# Reading a nanobody's interface with shikimate kinase

A tyrosine sits on a helix of shikimate kinase from Spirochaetales, with acidic residues and a hydrophobic patch nearby. This surface is the target site for a series of nanobody variants.

Target sequence: MMKEYLFFCGIKHCGKTTLGKIIADMMGCKCIDNDDLAYALMEGYPSIRTFFREQGKQAFMEKEVEGLRLFLQENKEPCIVSLGGGACDNEPLMELIKYYGKSVYLKVSEQVLLKRILVDGVPPFLDVSDPKGSFSRLYAIRNECYGKKCDIVVNLPDYPDVQDTARYLFARL

Starting nanobody: QLQLVESGGGLVQAGGSMRLSCAASRNFTFTYAGWHRQAPGKQRELVAKIIFGVILYADSVKGRFTISRDNTKNTVYLQMNSLKVEDTAVYYCAAMDTSDKKRYWGQGTQVTVSS

Backbone model:
Amino acid sequence: MMKEYLFFCGIKHCGKTTLGKIIADMMGCKCIDNDDLAYALMEGYPSIRTFFREQGKQAFMEKEVEGLRLFLQENKEPCIVSLGGGACDNEPLMELIKYYGKSVYLKVSEQVLLKRILVDGVPPFLDVSDPKGSFSRLYAIRNECYGKKCDIVVNLPDYPDVQDTARYLFARL
Amino acid sequence: QLQLVESGGGLVQAGGSMRLSCAASRNFTFTYAGWHRQAPGKQRELVAKIIFGVILYADSVKGRFTISRDNTKNTVYLQMNSLKVEDTAVYYCAAMDTSDKKRYWGQGTQVTVSS
Repeated sequence: MMKEYLFFCGIKHCGKTTLGKIIADMMGCKCIDNDDLAYALMEGYPSIRTFFREQGKQAFMEKEVEGLRLFLQENKEPCIVSLGGGACDNEPLMELIKYYGKSVYLKVSEQVLLKRILVDGVPPFLDVSDPKGSFSRLYAIRNECYGKKCDIVVNLPDYPDVQDTARYLFARL
Repeated sequence: QLQLVESGGGLVQAGGSMRLSCAASRNFTFTYAGWHRQAPGKQRELVAKIIFGVILYADSVKGRFTISRDNTKNTVYLQMNSLKVEDTAVYYCAAMDTSDKKRYWGQGTQVTVSS
């Protein structure tokens, strides 16, 4: 029986939501994507990307906190919550989660993450002229931030079967 | 593509009650759903919202309106009691499909409250 929340953190494409759902099934609890909680508060916007572009990073981070706070205040059963890839920049969010449970940094190697991220083309947060270099800089910043701020760090292998990665992660929670 | 269809609107006297329904076109869990309304000459406003089990109401309807859902019927409801003339509006159902991260709207149902 879960005694407290688990907040899955990490760089985009590290597997927070996918692994969160599998582990939640193993534990008999729910898995919630904080991006969904935030997006539910972005009335009139066709996407989070549109909201971010039009309202900016600070407004986005405020929605992240507001959505999670509303959920945590009303929810009675601790569960797994996957946080957005930029959550470590959101200091109020990182402070909020400390009162409800433990944060888990799902650490994936830089090379593996870059391959996953580039599958759909170069994203807006990377330099099209130097995707590898710009990602390396982002990775270094995010890895240091999550490494310092999270309660648990798990170095995830890149297994072909995500179920094996989930079992590896579960054993270390 | 999710389609949402509202029903249950019409004419009602002040002080009366009415229940609106919103049915999804397929099996669908209303994890993130809500009701909005738009009165003539005004902007669309939130009436009630479900955010993963958390329910929020606009101050103007608290204690009078109740949002609920029946996922076995793929339907979300709005029970409206103690209706006032100022509740007159087109009521819209909205839901977010987390699989594609898109918000969907119904076409609306008219509620008219006469004195």

Every structure here, and every gain, loss or lack of change in binding, is a computational estimate rather than a measurement. Numbering runs sequentially along each chain and follows no antibody scheme. Each round makes replacements in the running best, initially the starting nanobody, and is judged against it.

## Round 1: K49A/I51L

In the binder's CDR2, K49 forms a salt bridge with target E43 and a hydrogen bond to the A40 backbone, while I51 rests against target A40 and L41. Is K49A/I51L predicted to be deleterious to binding?

Result: Yes, highly deleterious. The variant cannot be placed reliably on the target. Alanine can make neither of lysine's polar links, a likely cost, though the reshaped side chain at 51 may contribute.

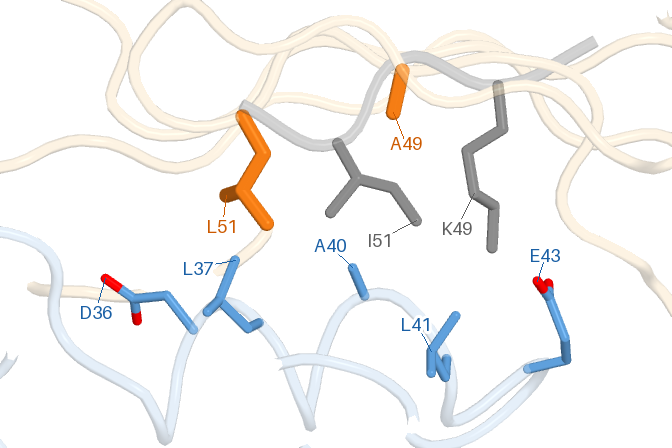
K49A/I51L near target A40, L41 and E43, with old side chains in gray, new ones in orange and target residues in blue. Only one of the repeated predictions is pictured each time, with dashes for its possible hydrogen bonds; some don't hold up in repeat predictions, and the text doesn't count them.

## Round 2: F52L/M96L

Binder F52, in CDR2, touches target K30, I32 and F71, and M96, in CDR3, touches target D36 and Y39. True or false: the F52L/M96L variant is predicted to bind less tightly than the running best.

Result: True, it is expected to bind less tightly. No dependable binding geometry emerges. Both positions stay hydrophobic, which suggests a problem of shape at one or both.

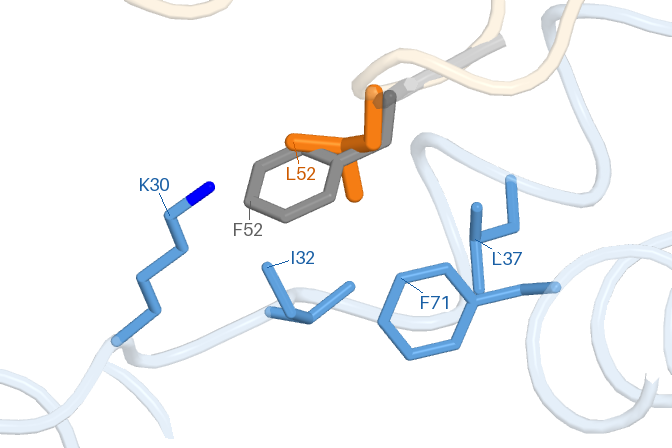
F52L beside target K30, I32 and F71.

## Round 3: Y32N/K101E

The binder's Y32, in CDR1, lies against target D36, L37 and A40. Its K101, in CDR3, forms salt bridges with target D33 and D36. Does Y32N/K101E weaken modelled binding?

Result: Yes, greatly. The new contacts are uncertain, but glutamate would probably be repelled by the two aspartates, and asparagine offers much less packing surface than tyrosine.

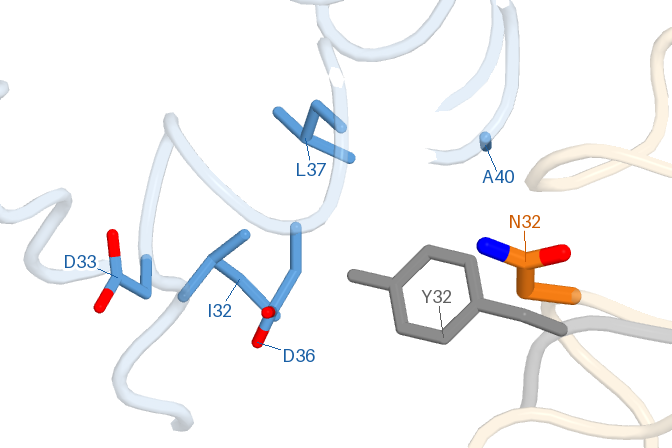
Y32N beside target D36, L37 and A40.

## Round 4: T98K

Binder T98, in CDR3, sits against target D36. Good or bad for predicted binding: T98K?

Result: Very bad, and the binder finds no convincing placement. Lysine beside an aspartate sounds attractive, but binder K101 already pairs with D36, and a long side chain may not fit where threonine does.

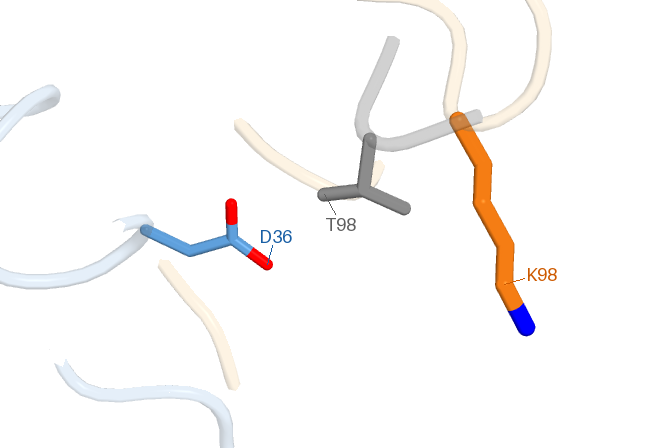
T98K next to target D36.

## Round 5: K101T/R103H

Binder K101 pairs with target D33 and D36. Farther along CDR3, R103 leans on the site's tyrosine, Y39, and donates hydrogen bonds to the backbone of target Y39, M42 and Y45. Is K101T/R103H expected to be deleterious to binding?

Result: Yes, severely. The modelled complex is too uncertain to inspect. Threonine lacks lysine's charge and histidine lacks arginine's reach, so two anchors may be lost together.

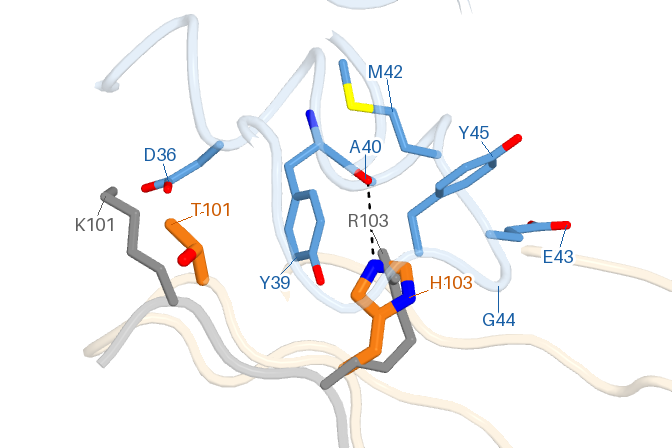
K101T/R103H with target D36, Y39, M42 and Y45.

## Round 6: F52I/T98N

Binder F52 meets target K30, I32 and F71, while binder T98 meets target D36. True or false: F52I/T98N is computed to bind less tightly than the running best.

Result: True, much less tightly, with no trustworthy contacts to explain the prediction. Isoleucine's branch near the backbone might fit poorly, or asparagine might be a poor substitute for compact threonine.

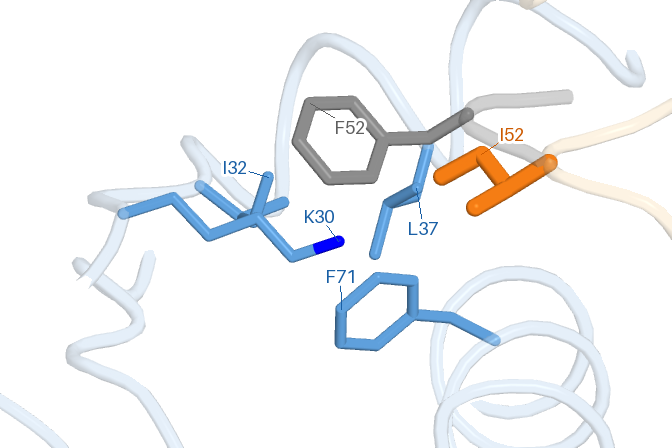
F52I near target K30, I32 and F71.

## Round 7: Y32Q/F52H

The binder's Y32 ring covers target D36, L37 and A40, and its F52 ring reaches target K30, I32 and F71. Does Y32Q/F52H weaken predicted binding?

Result: Yes, sharply. The binder's position is unresolved. Both newcomers are more polar and plausibly less suited to the target's hydrophobic side chains, though their effects cannot be separated.

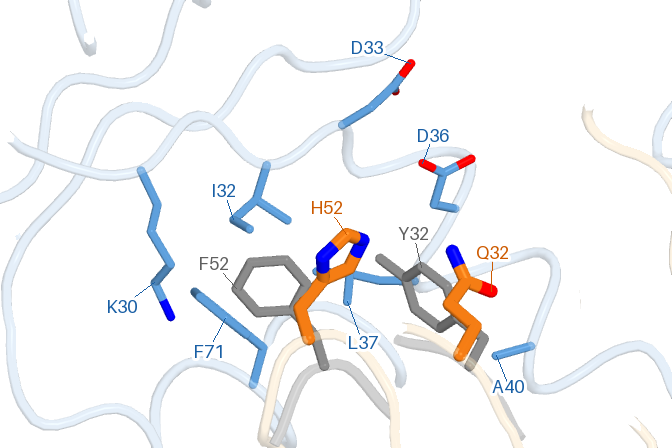
Y32Q/F52H with target I32, D36, L37, A40 and F71.

## Round 8: Y32D

Binder Y32, the neighbor of target D36, L37 and A40, now changes alone. Good or bad for modelled binding: Y32D?

Result: Bad, by a wide margin. No reliable complex is predicted. Aspartate removes the ring and brings negative charge near target D36, so lost packing and repulsion probably both matter.

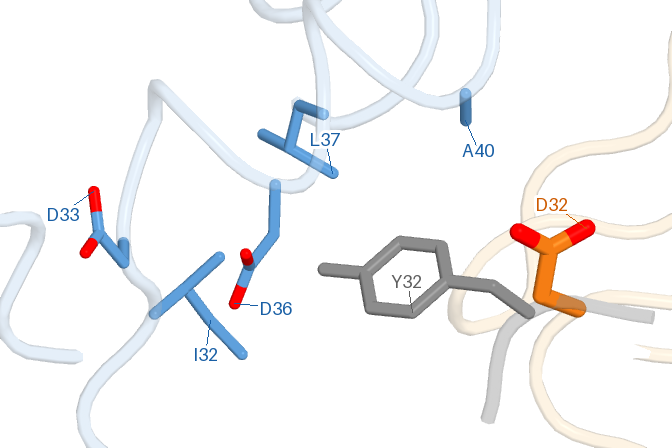
Y32D beside target D33, D36, L37 and A40.

## Round 9: G53V

Binder G53, in CDR2, has no side chain and makes no consistent contact with the target. Is G53V predicted to be deleterious to binding?

Result: No; it is computed to be highly advantageous, and the variant becomes the running best. V53 touches target F71, E74 and N75, and neighboring binder V54 gains contact with target L70. Valine probably fills space that glycine leaves empty, extending the loop's hydrophobic surface.

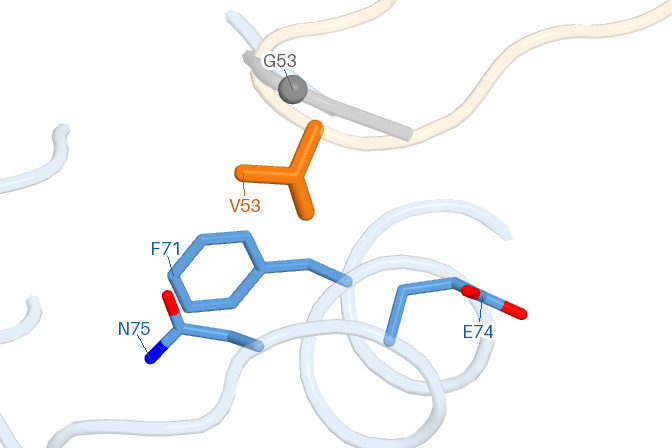
G53V with target F71, E74 and N75.

## Round 10: K101N/R103G

With G53V carried forward, binder K101 still pairs with target D33 and D36. Binder R103 rests on target Y39 and bonds to the Y39 and M42 backbone. True or false: K101N/R103G is expected to bind less tightly than the running best.

Result: True, predicted binding is far weaker. The variant has no well-defined placement, plausibly because it loses both the salt bridges and the whole arginine side chain.

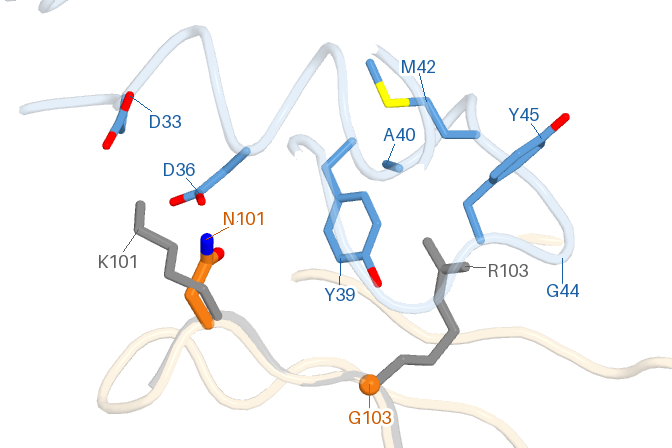
K101N/R103G laid onto the running best's pose, near target D33, D36, Y39 and M42.

## Round 11: F52K/R103K

Binder F52 contacts target K30, I32 and F71, while binder R103 engages target Y39 and the Y39 and M42 backbone. Does F52K/R103K weaken computed binding?

Result: Yes, greatly. Yet K52 still touches target I32 and F71, losing only K30, and K103 keeps arginine's partners. The contacts explain little. Placing a charge on a hydrophobic patch may be costly, as may giving up arginine's broad, flat tip.

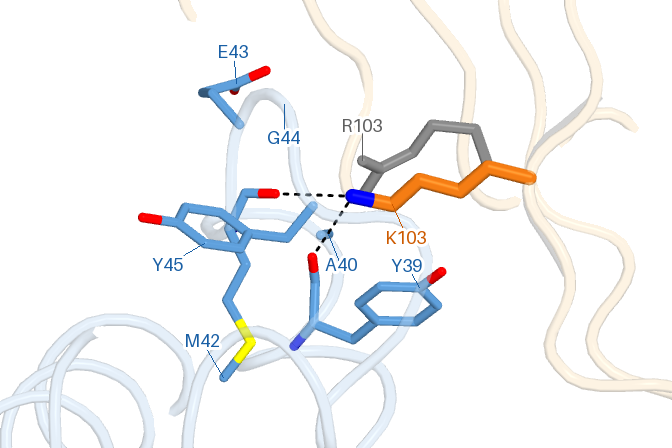
R103K beside target Y39, M42 and Y45.

## Round 12: I51W/R103M

In the running best, I51 nestles against target L37, A40 and L41, and R103 holds target Y39 and M42. Good or bad for predicted binding: I51W/R103M?

Result: Very bad. W51 touches only target A40, M103 has no lasting contact, and binder Y32 loses target L37. Tryptophan may be too bulky here, and methionine's side chain cannot donate arginine's hydrogen bonds.

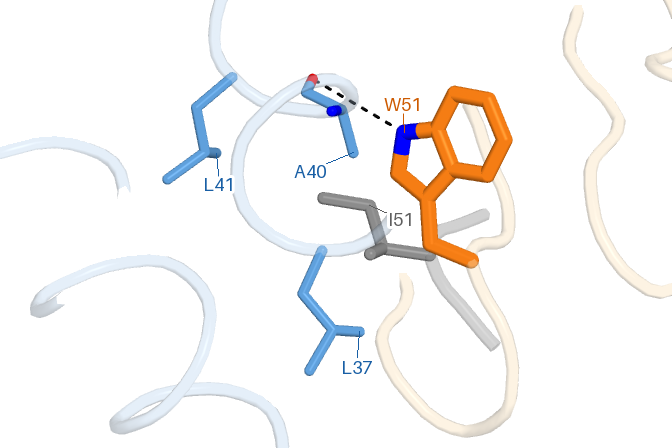
I51W with target L37, A40 and L41.

## Round 13: Y32L/F52L

Binder Y32 spans target D36, L37 and A40, and binder F52 spans target K30, I32 and F71. Is Y32L/F52L deleterious to modelled binding?

Result: Yes, deleterious. L32 keeps only target D36, whereas L52 touches target I32, L37 and F71. The shrunken footprint at binder position 32 looks the likelier cause, consistent with the other losses of that tyrosine.

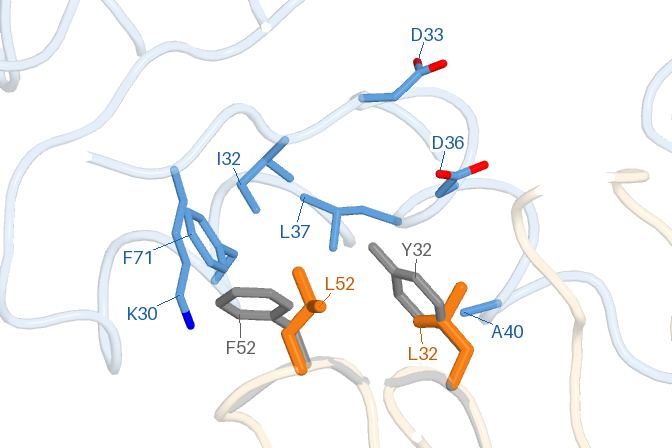
Y32L/F52L near target I32, D36, L37, A40 and F71.

## Round 14: M96I/D100V

In the binder's CDR3, M96 touches target D36 and Y39, while D100 has no regular partner on the target. True or false: M96I/D100V is predicted to bind less tightly than the running best.

Result: False; it is predicted to bind more tightly, and both replacements are kept. I96 lies against target Y39 and A40, and V100 still has no regular partner. Isoleucine may suit the helix better, or removing a negative charge may ease the approach to an acidic surface. Neither is tested alone.

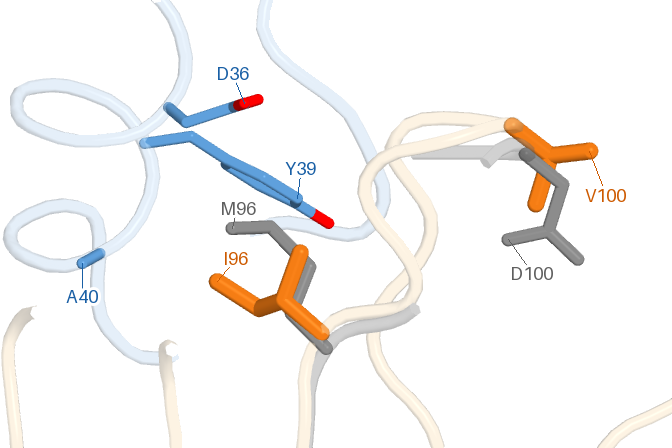
M96I/D100V with target D36, Y39 and A40.

## Round 15: T31D/F52L

Binder T31, in CDR1, makes no persistent target contact, and binder F52 still meets target K30, I32 and F71. Does T31D/F52L weaken predicted binding?

Result: No, it is expected to strengthen it, and both replacements are kept. L52 retains target I32 and F71, while D31 gains no stable partner, so the contacts do not explain the improvement. F52L also appears in two losing pairs, which suggests that its companions or the surrounding sequence matter.

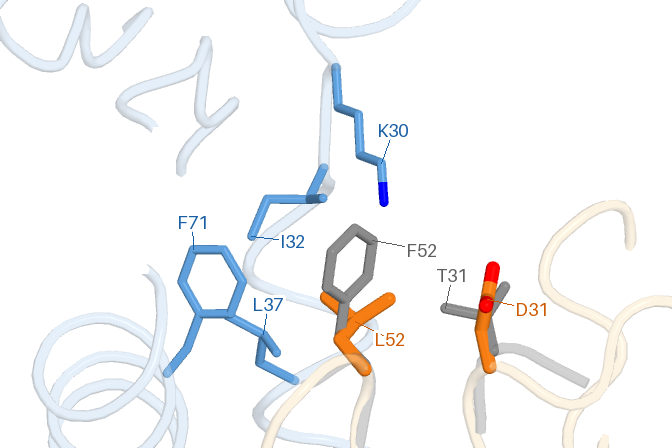
T31D/F52L with target K30, I32 and F71.

## What this target wants

The best design overall carries T31D/F52L/G53V/M96I/D100V. It is predicted to bind far better than the start, with a confidently modelled interface.

Final nanobody: QLQLVESGGGLVQAGGSMRLSCAASRNFTFDYAGWHRQAPGKQRELVAKIILVVILYADSVKGRFTISRDNTKNTVYLQMNSLKVEDTAVYYCAAIDTSVKKRYWGQGTQVTVSS

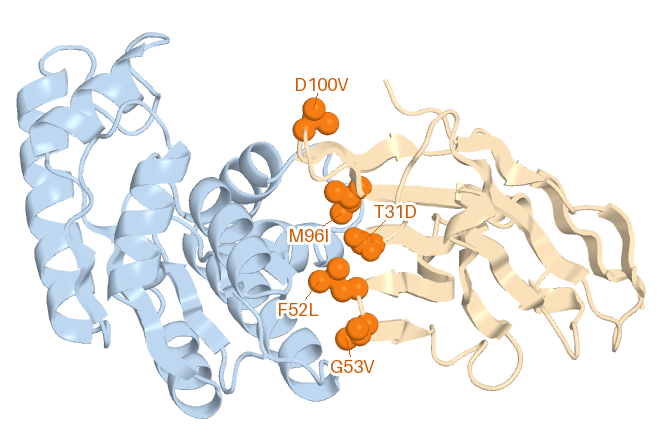
The whole final complex, with the target in pale blue, the binder in pale orange and side chains that differ from the start as orange spheres.

The predictions favor a hydrophobic CDR2, with isoleucine at 51, leucine or phenylalanine at 52 and valines at 53 and 54, covering target I32, L41, L70 and F71. Valine at 53 has the clearest support, since it improves the design on its own. Along the helix bearing target Y39, they favor a binder with tyrosine at 32, compact threonine at 98, and isoleucine at 96 together with valine at 100.

They also favor keeping the polar anchors: binder K49 and framework H36 against target E43, binder K101 against target D33 and D36, and binder R103 against the target backbone at Y39, M42 and Y45. The evidence here is less direct, because H36 is never varied and the others change only in pairs of replacements. The changes to avoid are stripping those positive charges, removing the ring at binder position 32, putting lysine at 98 and, more tentatively, adding bulk at 51 or polarity at 52.